# Reading mutations in a nanobody against a pyrophosphokinase

The target is 2-amino-4-hydroxy-6-hydroxymethyldihydropteridine pyrophosphokinase from Hyphomicrobium.

Target sequence: MSNCIIALGSNLGDKAANIDKAIALLTEPGDVKLVDRSRNYATEPWGKTDQDWFINAAIAVTTKLAPKDLLARCKDIERRMGRVPTEKWGPRIIDLDLLVYGNVAMDDPVLVLPHPHIGARAFVLAPLMDIAPDRVIAGRRVRDMHAAIDATGVRAVD

Starting nanobody, numbered sequentially rather than by an antibody scheme: EVQLVESGGGVVQPGGSLRLSCAASGFTFSGYDMYWYRQAAGIERELIASIEFDGYTSYVDSVKGRFTISRDNSENTMYLQMNSLRAEDTGLYYCAKDELPAPGLGFFWRGGDLVWGQGTLVTVSS

The two are predicted to dock like this:
Amino acid sequence: MSNCIIALGSNLGDKAANIDKAIALLTEPGDVKLVDRSRNYATEPWGKTDQDWFINAAIAVTTKLAPKDLLARCKDIERRMGRVPTEKWGPRIIDLDLLVYGNVAMDDPVLVLPHPHIGARAFVLAPLMDIAPDRVIAGRRVRDMHAAIDATGVRAVD
Amino acid sequence: EVQLVESGGGVVQPGGSLRLSCAASGFTFSGYDMYWYRQAAGIERELIASIEFDGYTSYVDSVKGRFTISRDNSENTMYLQMNSLRAEDTGLYYCAKDELPAPGLGFFWRGGDLVWGQGTLVTVSS
Repeated sequence: MSNCIIALGSNLGDKAANIDKAIALLTEPGDVKLVDRSRNYATEPWGKTDQDWFINAAIAVTTKLAPKDLLARCKDIERRMGRVPTEKWGPRIIDLDLLVYGNVAMDDPVLVLPHPHIGARAFVLAPLMDIAPDRVIAGRRVRDMHAAIDATGVRAVD
Repeated sequence: EVQLVESGGGVVQPGGSLRLSCAASGFTFSGYDMYWYRQAAGIERELIASIEFDGYTSYVDSVKGRFTISRDNSENTMYLQMNSLRAEDTGLYYCAKDELPAPGLGFFWRGGDLVWGQGTLVTVSS
């Protein structure tokens, strides 16, 4: 049973409801169990004026699914929620990103764990502070990574 | 060094066909989602088709049913089969990839974080 962290993001439609739906779809079969969920965070789009604001969250889950099977589950949910005819083709309405899978280190063509960019973005680290502030990821504690980064433009939106 | 090299463009009559290729090097091709964009004169580049690392495909409505994207991971090459070509399909066609390997935080990088080829010109003229 592995303790995994998944990041969620949406910038289309009812963004908070999209995150809620994605979590429900992920856990509904019963082989992925929700352990903890962050608040929702609003993030200003960087560099582009034609994108809407993102809502980001993170969850901690436990599962016996192998890392690539969990990835495939996340991709299936993205495709189910963003398939035609719900939108003109463009950005997905939901993204689910596998960040951490227990203590697994993996450098596979389709899956790198821990996710190599966790420490580079406040919209990832802010939700992680809600659910795993003392977790050590690739040798750095989440709280230390968060303290080192500029969180301007990311705020909780409960 | 990452390289994306498009080929297969040319001049074709309406109703004709072309097959574009994108040869990739300098990265592990099988781990990336790949895209075709096109640019008509005076217009911004537009995404027209995508193929994900596992072969899942998506198309904009204007090319759906006429264009087919595919990939051959053993040859590090992506293709675009274009059938029933129309004058409105005229433009410069670009191959692109995400900067990051594997699905992840890519939607947070949209708009600035693609790696581009040089483009290949398709002209559909009557």

Nothing here is measured: all structures and effects on binding are computed predictions.

## 1. P103→D

Q: What happens when P103→D puts an acid into the binder's CDR3 loop?

A: The mutant ranks lower, so the starting design remains the incumbent. Proline only grazes target V110, and with aspartate the binder cannot be placed with confidence. Lost loop rigidity or a charge beside a nonpolar residue might be responsible, but no reliable contacts are available to check.

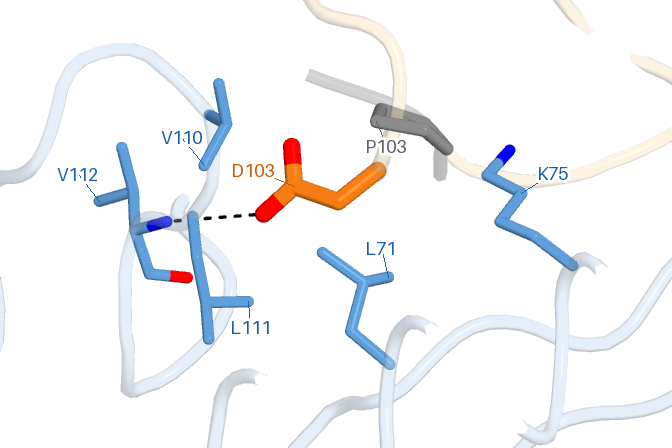
P103→D near target L71, K75, V110, L111 and V112, with the old side chain gray, the new one orange and target residues blue. Only one of the repeated predictions is pictured each time, with dashes for its possible hydrogen bonds; a bond that most other predictions lack is treated as absent in the text.

## 2. Y59→M

Q: How does Y59→M, in CDR2, affect the design?

A: It is predicted to be harmless but brings no gain, and is not kept. Tyrosine just brushes target W89, while methionine makes no lasting contact. The ring probably contributes little to the interface.

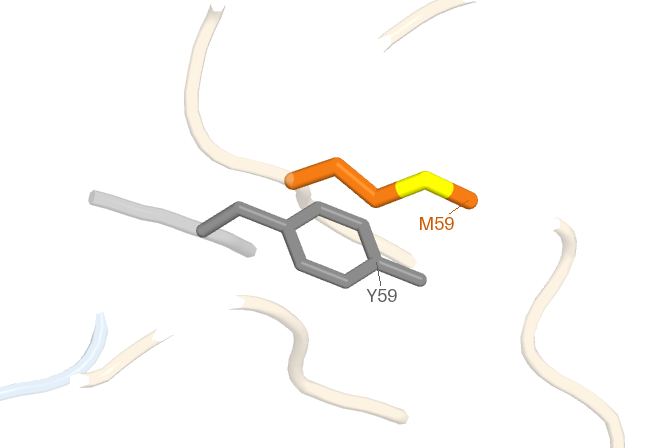
Y59→M, with no target residue close enough to draw.

## 3. F107→I

Q: What does F107→I do by exchanging a CDR3 ring for a branched side chain?

A: Predicted binding is much stronger, and this mutant becomes the incumbent. Phenylalanine lies against target G9, F54 and D95. Isoleucine, in a shifted pose, meets target D95 and F123 and forms a backbone hydrogen bond to D97. Binder P103 gains a backbone hydrogen bond to target H115, while binder F108 leaves target F123. The smaller hydrophobic residue may let the whole loop settle more favorably.

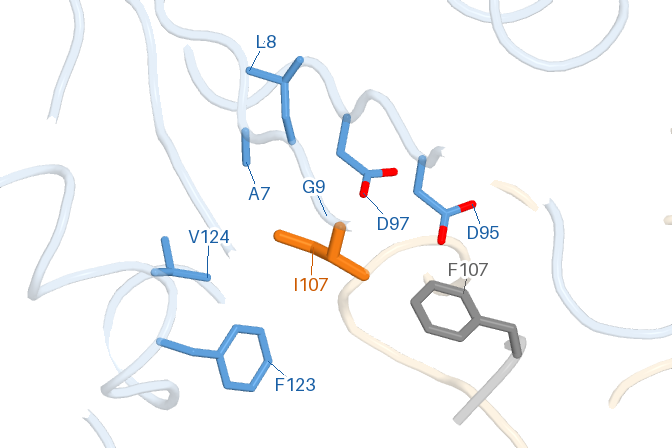
F107→I among target G9, D95, D97 and F123, with the old binder laid onto the new pose.

## 4. W109→S

Q: Does it matter if W109→S strips a bulky side chain from CDR3?

A: The mutant ranks about the same, and the incumbent stays. Tryptophan has no consistent partner on the target, and serine only skims target W46. Even a large residue can be dispensable when it makes so little contact.

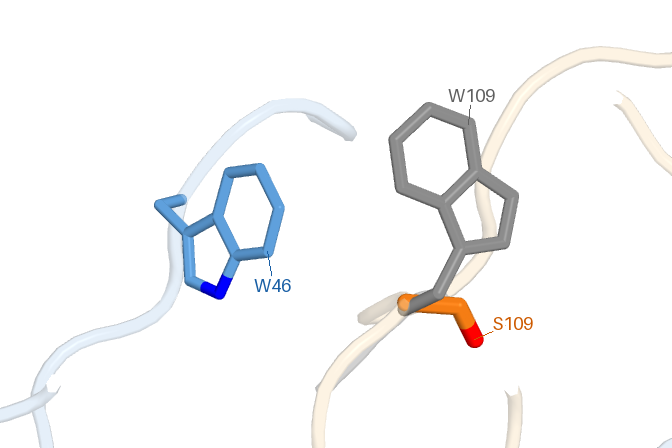
W109→S beside target W46.

## 5. D113→Y

Q: How does D113→Y, late in CDR3, compare with the incumbent?

A: It ranks far lower and is dropped. Aspartate makes only glancing contact with target K48, and the mutant's pose is uncertain. So faint a contact does not explain so large a loss, though the aspartate might support the loop's shape.

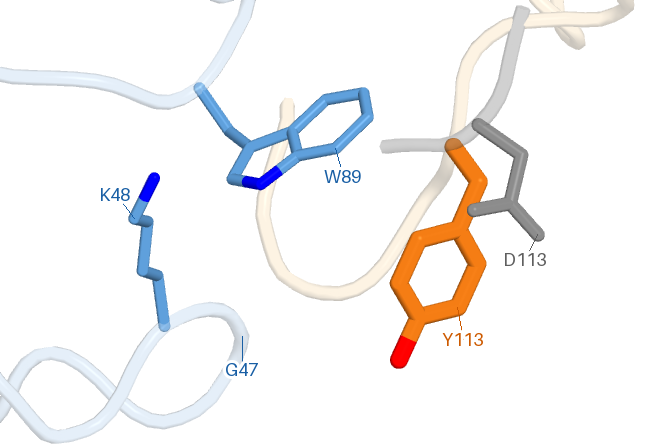
D113→Y near target G47, K48 and W89.

## 6. F108→L/R110→Q

Q: What comes of the paired CDR3 mutations F108→L/R110→Q?

A: Predicted binding is weaker, and neither is kept. Binder F108 nestles among target D97, L99, H115, H117, R121 and V124; leucine loses D97, L99 and H117 and adds F123. Binder R110 rests on target F54, which glutamine retains while adding F123 and a hydrogen bond to N56.

The pose shifts, and the backbone hydrogen bond to target H115 passes from binder P103 to G104. Losing the ring may be costly, but this mutant cannot separate the two effects.

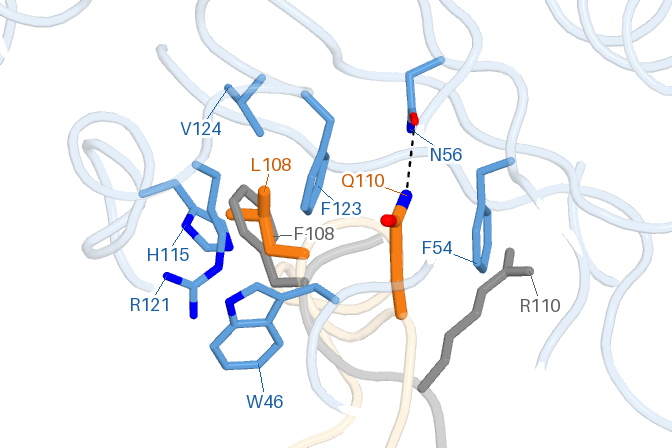
F108→L/R110→Q among target F54, N56, H115, R121, F123 and V124.

## 7. G106→Y

Q: What if G106→Y gives a CDR3 glycine an aromatic side chain?

A: The mutation is predicted to be very damaging, so glycine stays. It sits lightly against target D95 and D97, whereas tyrosine leans on target R92 and makes a backbone hydrogen bond to D97. However, the pose moves: binder P103 loses its bond to target H115, and binder F108 loses target D97 and L99. Glycine's small size or backbone freedom probably lets its neighbors fit.

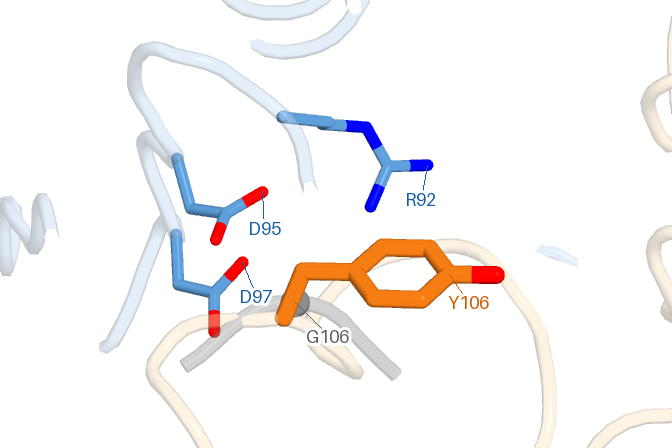
G106→Y with target R92, D95 and D97.

## 8. I107→L/D113→E

Q: Where do two conservative CDR3 mutations, I107→L/D113→E, leave the design?

A: It ranks lower, and the incumbent holds. Leucine keeps target F123 and touches D97, H115 and V124, but lacks isoleucine's D95 contact and backbone hydrogen bond to D97. Glutamate loses the faint contact with target K48, and the bond to target H115 moves from binder P103 to G104. Shape seems to matter even when chemistry is conserved, though either mutation could be responsible.

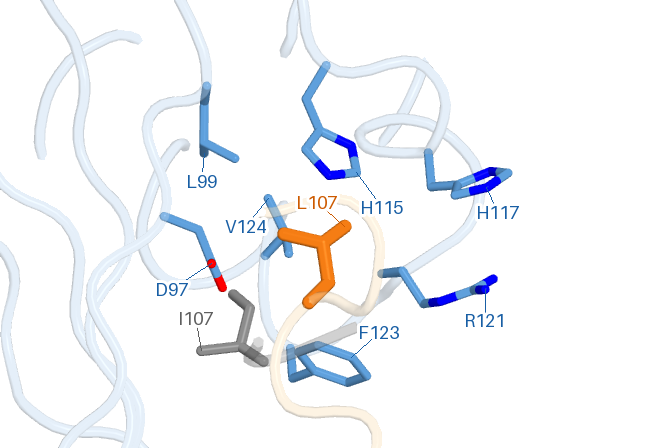
I107→L among target D97, H115, F123 and V124.

## 9. G104→Y

Q: How does G104→Y fare at another CDR3 glycine?

A: It is predicted to be advantageous and joins I107 in the incumbent. Glycine has no stable contact here, while tyrosine lies against target loop residues P116 and H117. Aromatic rings pair well with proline and histidine, so the added surface plausibly explains the gain. Unlike the tyrosine at binder position 106, this one displaces no other contacts.

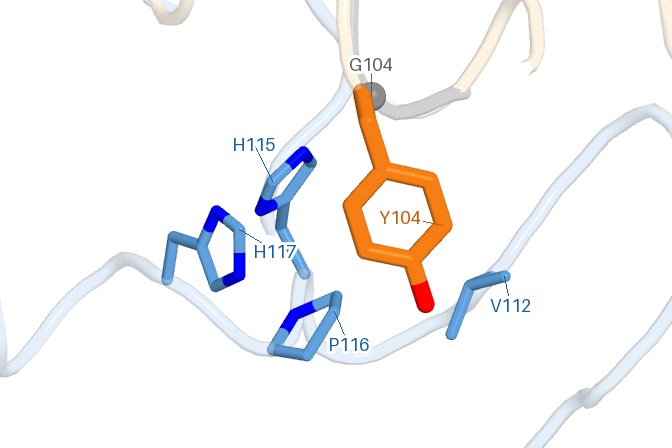
G104→Y beside target V112, H115, P116 and H117.

## 10. F53→M

Q: What follows when F53→M replaces a CDR2 ring with a flexible hydrophobic chain?

A: Predicted binding is much weaker, and phenylalanine stays. Its ring spans target L71 and K75, on a helix, and V110, in a loop; methionine keeps only V110. Binder T28 also loses target P109, and binder P103 loses target P109 and V112. The broad ring appears to brace contacts involving all three CDRs.

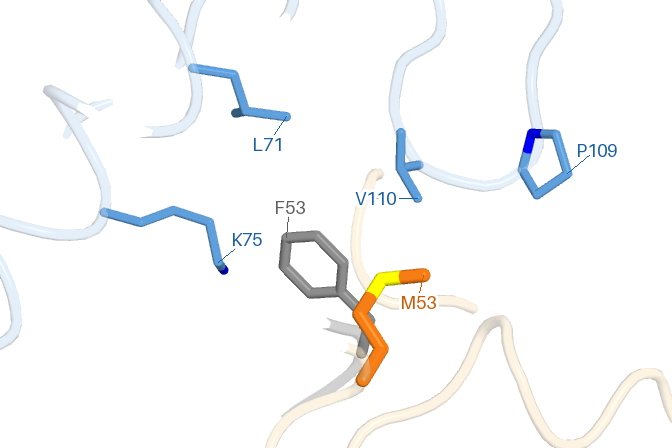
F53→M with target L71, K75, P109 and V110.

## 11. F108→L

Q: What does F108→L do on its own in the current CDR3?

A: The mutant ranks far lower and is set aside. Leucine retains target L99, H115 and V124 but gives up the ring's packing against H117 and R121. A backbone hydrogen bond to R121 does not compensate, nor do new contacts from binder I107 to target A7 and G9. A pocket lined with histidine and arginine likely prefers a flat aromatic face.

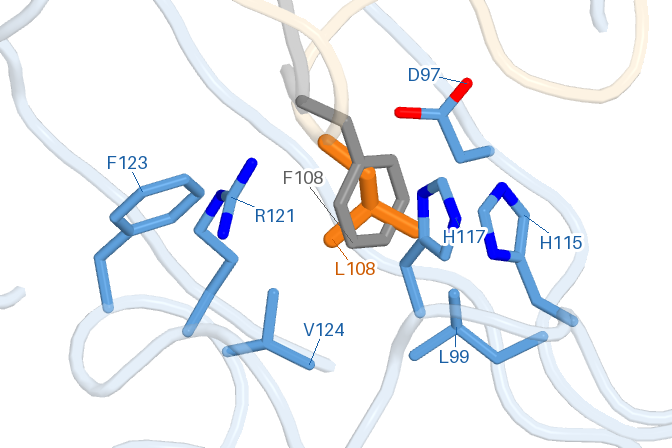
F108→L among target L99, H115, H117, R121 and V124.

## 12. S50→D/F108→P

Q: How does the design respond to S50→D/F108→P, in CDR2 and CDR3?

A: The pair is predicted to be very harmful and is discarded. Serine barely reaches target W89, whereas aspartate forms a salt bridge with target R83. Proline abandons the phenylalanine's pocket for target F54 and F123. As the pose shifts, binder W109 meets target F123 and binder R110 loses target F54. The vacated pocket is a plausible cause, although the aspartate's share is unknown.

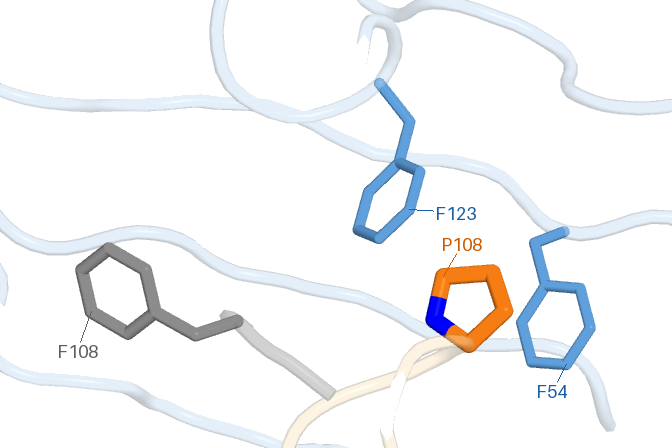
F108→P near target F54 and F123, with the old binder laid onto the new pose.

## 13. S30→R/W109→S

Q: What is the effect of S30→R/W109→S, in CDR1 and CDR3?

A: The mutant ranks higher, and both mutations enter the incumbent. Binder S30 only brushes target P109 and V110. Arginine presses against P109 and forms a salt bridge with target D108, despite the like charge of target K68 nearby. Binder position 109 holds no steady contact before or after. Since W109→S alone is neutral in an earlier incumbent, arginine is the likelier source of the gain.

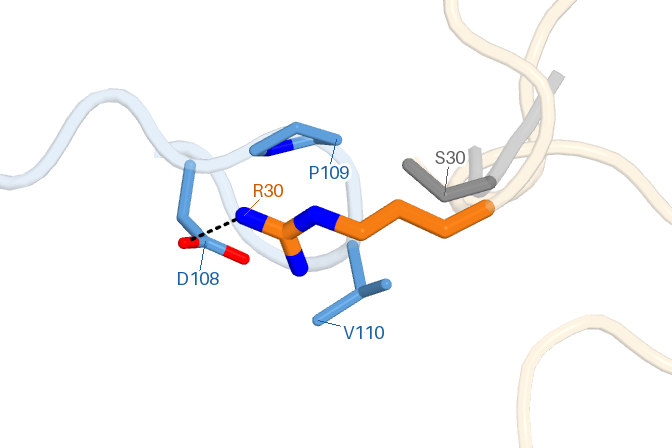
S30→R beside target D108, P109 and V110.

## 14. F108→N

Q: What happens when F108→N makes this CDR3 position small and polar?

A: Predicted binding is far weaker, so the incumbent stands. Asparagine leaves the pocket around target L99 and H115, touching target F54 and F123 and hydrogen bonding to N56 instead. Binder P103, Y104 and I107 gain contacts, while binder R110 loses target F54. These scattered gains apparently cannot replace a ring in the pocket.

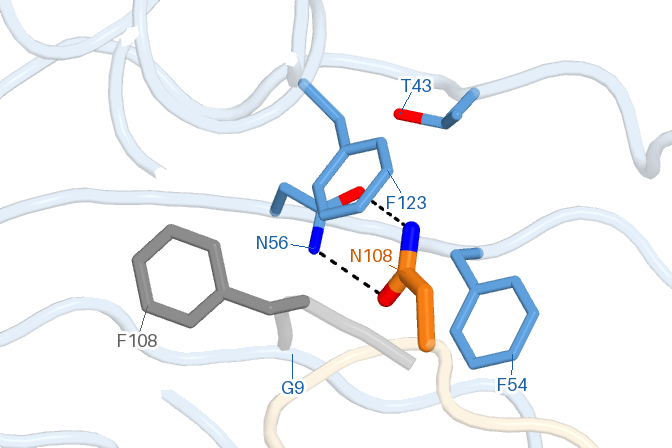
F108→N near target F54, N56 and F123, with the old binder laid onto the new pose.

## 15. I107→E

Q: How does I107→E, which adds a negative charge to CDR3, turn out?

A: It is predicted to be highly damaging, and isoleucine stays. Glutamate preserves the contact with target F123 and the backbone hydrogen bond to D97, but no longer packs against D97. Binder P103 trades target P109 and V112 for L111, and binder R30 loses its salt bridge. Repulsion from target D95 and D97 is a reasonable explanation.

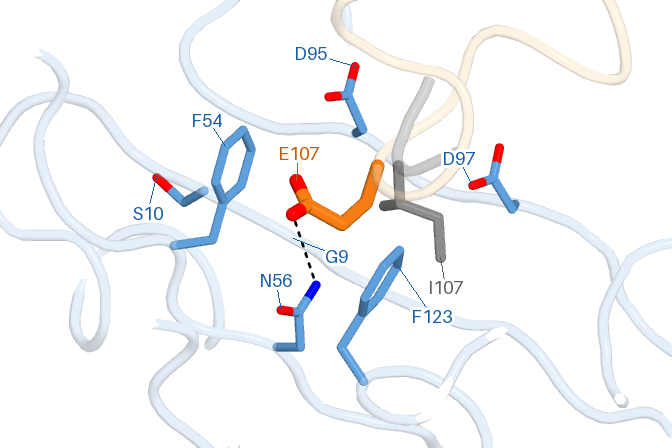
I107→E among target G9, D95, D97 and F123.

## 16. G31→A/L105→H

Q: Where does G31→A/L105→H, in CDR1 and CDR3, rank?

A: It ranks lower than the incumbent and is not kept. Glycine lightly touches target P109 and V110, while alanine sits more firmly on P109. Histidine, like leucine, only grazes target D97. Binder F108 gains target D97, but binder R30 loses its salt bridge and binder F53 loses target L71 and K75. Those losses may outweigh the gains, though neither mutation can be singled out.

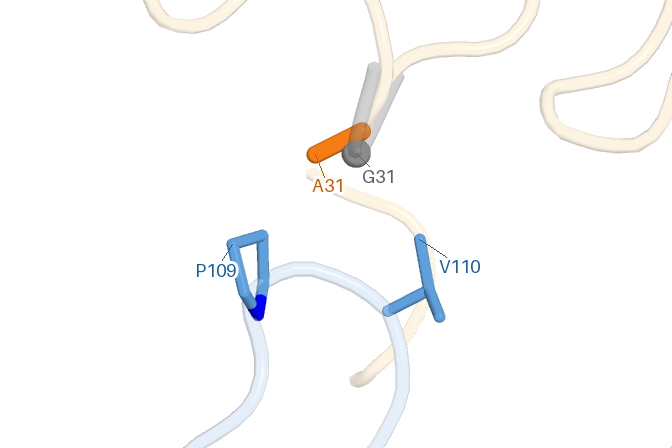
G31→A beside target P109 and V110.

## What this target wants from a binder

The best design carries S30→R/G104→Y/F107→I/W109→S. It ranks far higher than the start, and its interface is predicted with confidence.

Final sequence: EVQLVESGGGVVQPGGSLRLSCAASGFTFRGYDMYWYRQAAGIERELIASIEFDGYTSYVDSVKGRFTISRDNSENTMYLQMNSLRAEDTGLYYCAKDELPAPYLGIFSRGGDLVWGQGTLVTVSS

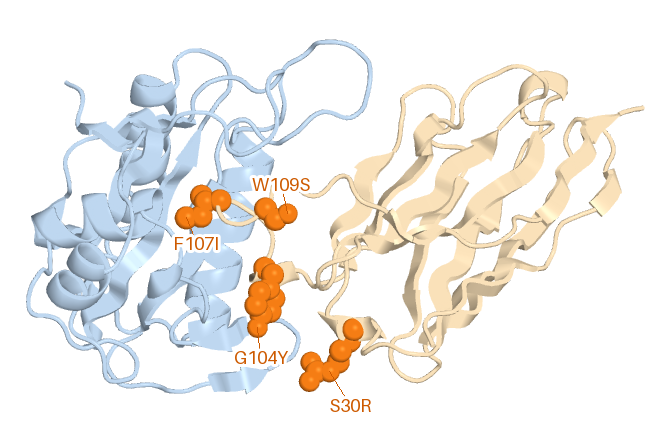
The final complex, with the target pale blue, the binder pale orange and side chains that differ from the start as orange spheres.

In CDR3, the predictions favor an aromatic F108 in the pocket formed by target L99, H115, H117, R121 and V124. They also favor a compact, hydrophobic I107 against target D97 and F123, and a Y104 ring over target P116 and H117. Binder P103, G106 and D113 are best retained, possibly for the loop's shape, while position 109 accepts either tryptophan or serine.

Outside CDR3, they favor a broad F53 ring across target L71, K75 and V110, and probably a positive R30 beside target D108. Binder E52 and D54 form salt bridges with target R79, and binder L47, S58 and V60 lie against target W89, but no mutant tests these positions.

The predictions argue against removing the ring at binder position 53 or 108, placing an acid at 103 or 107, or adding a bulky ring at 106 or 113. They tend to favor new contacts that leave the binder's main anchors in place.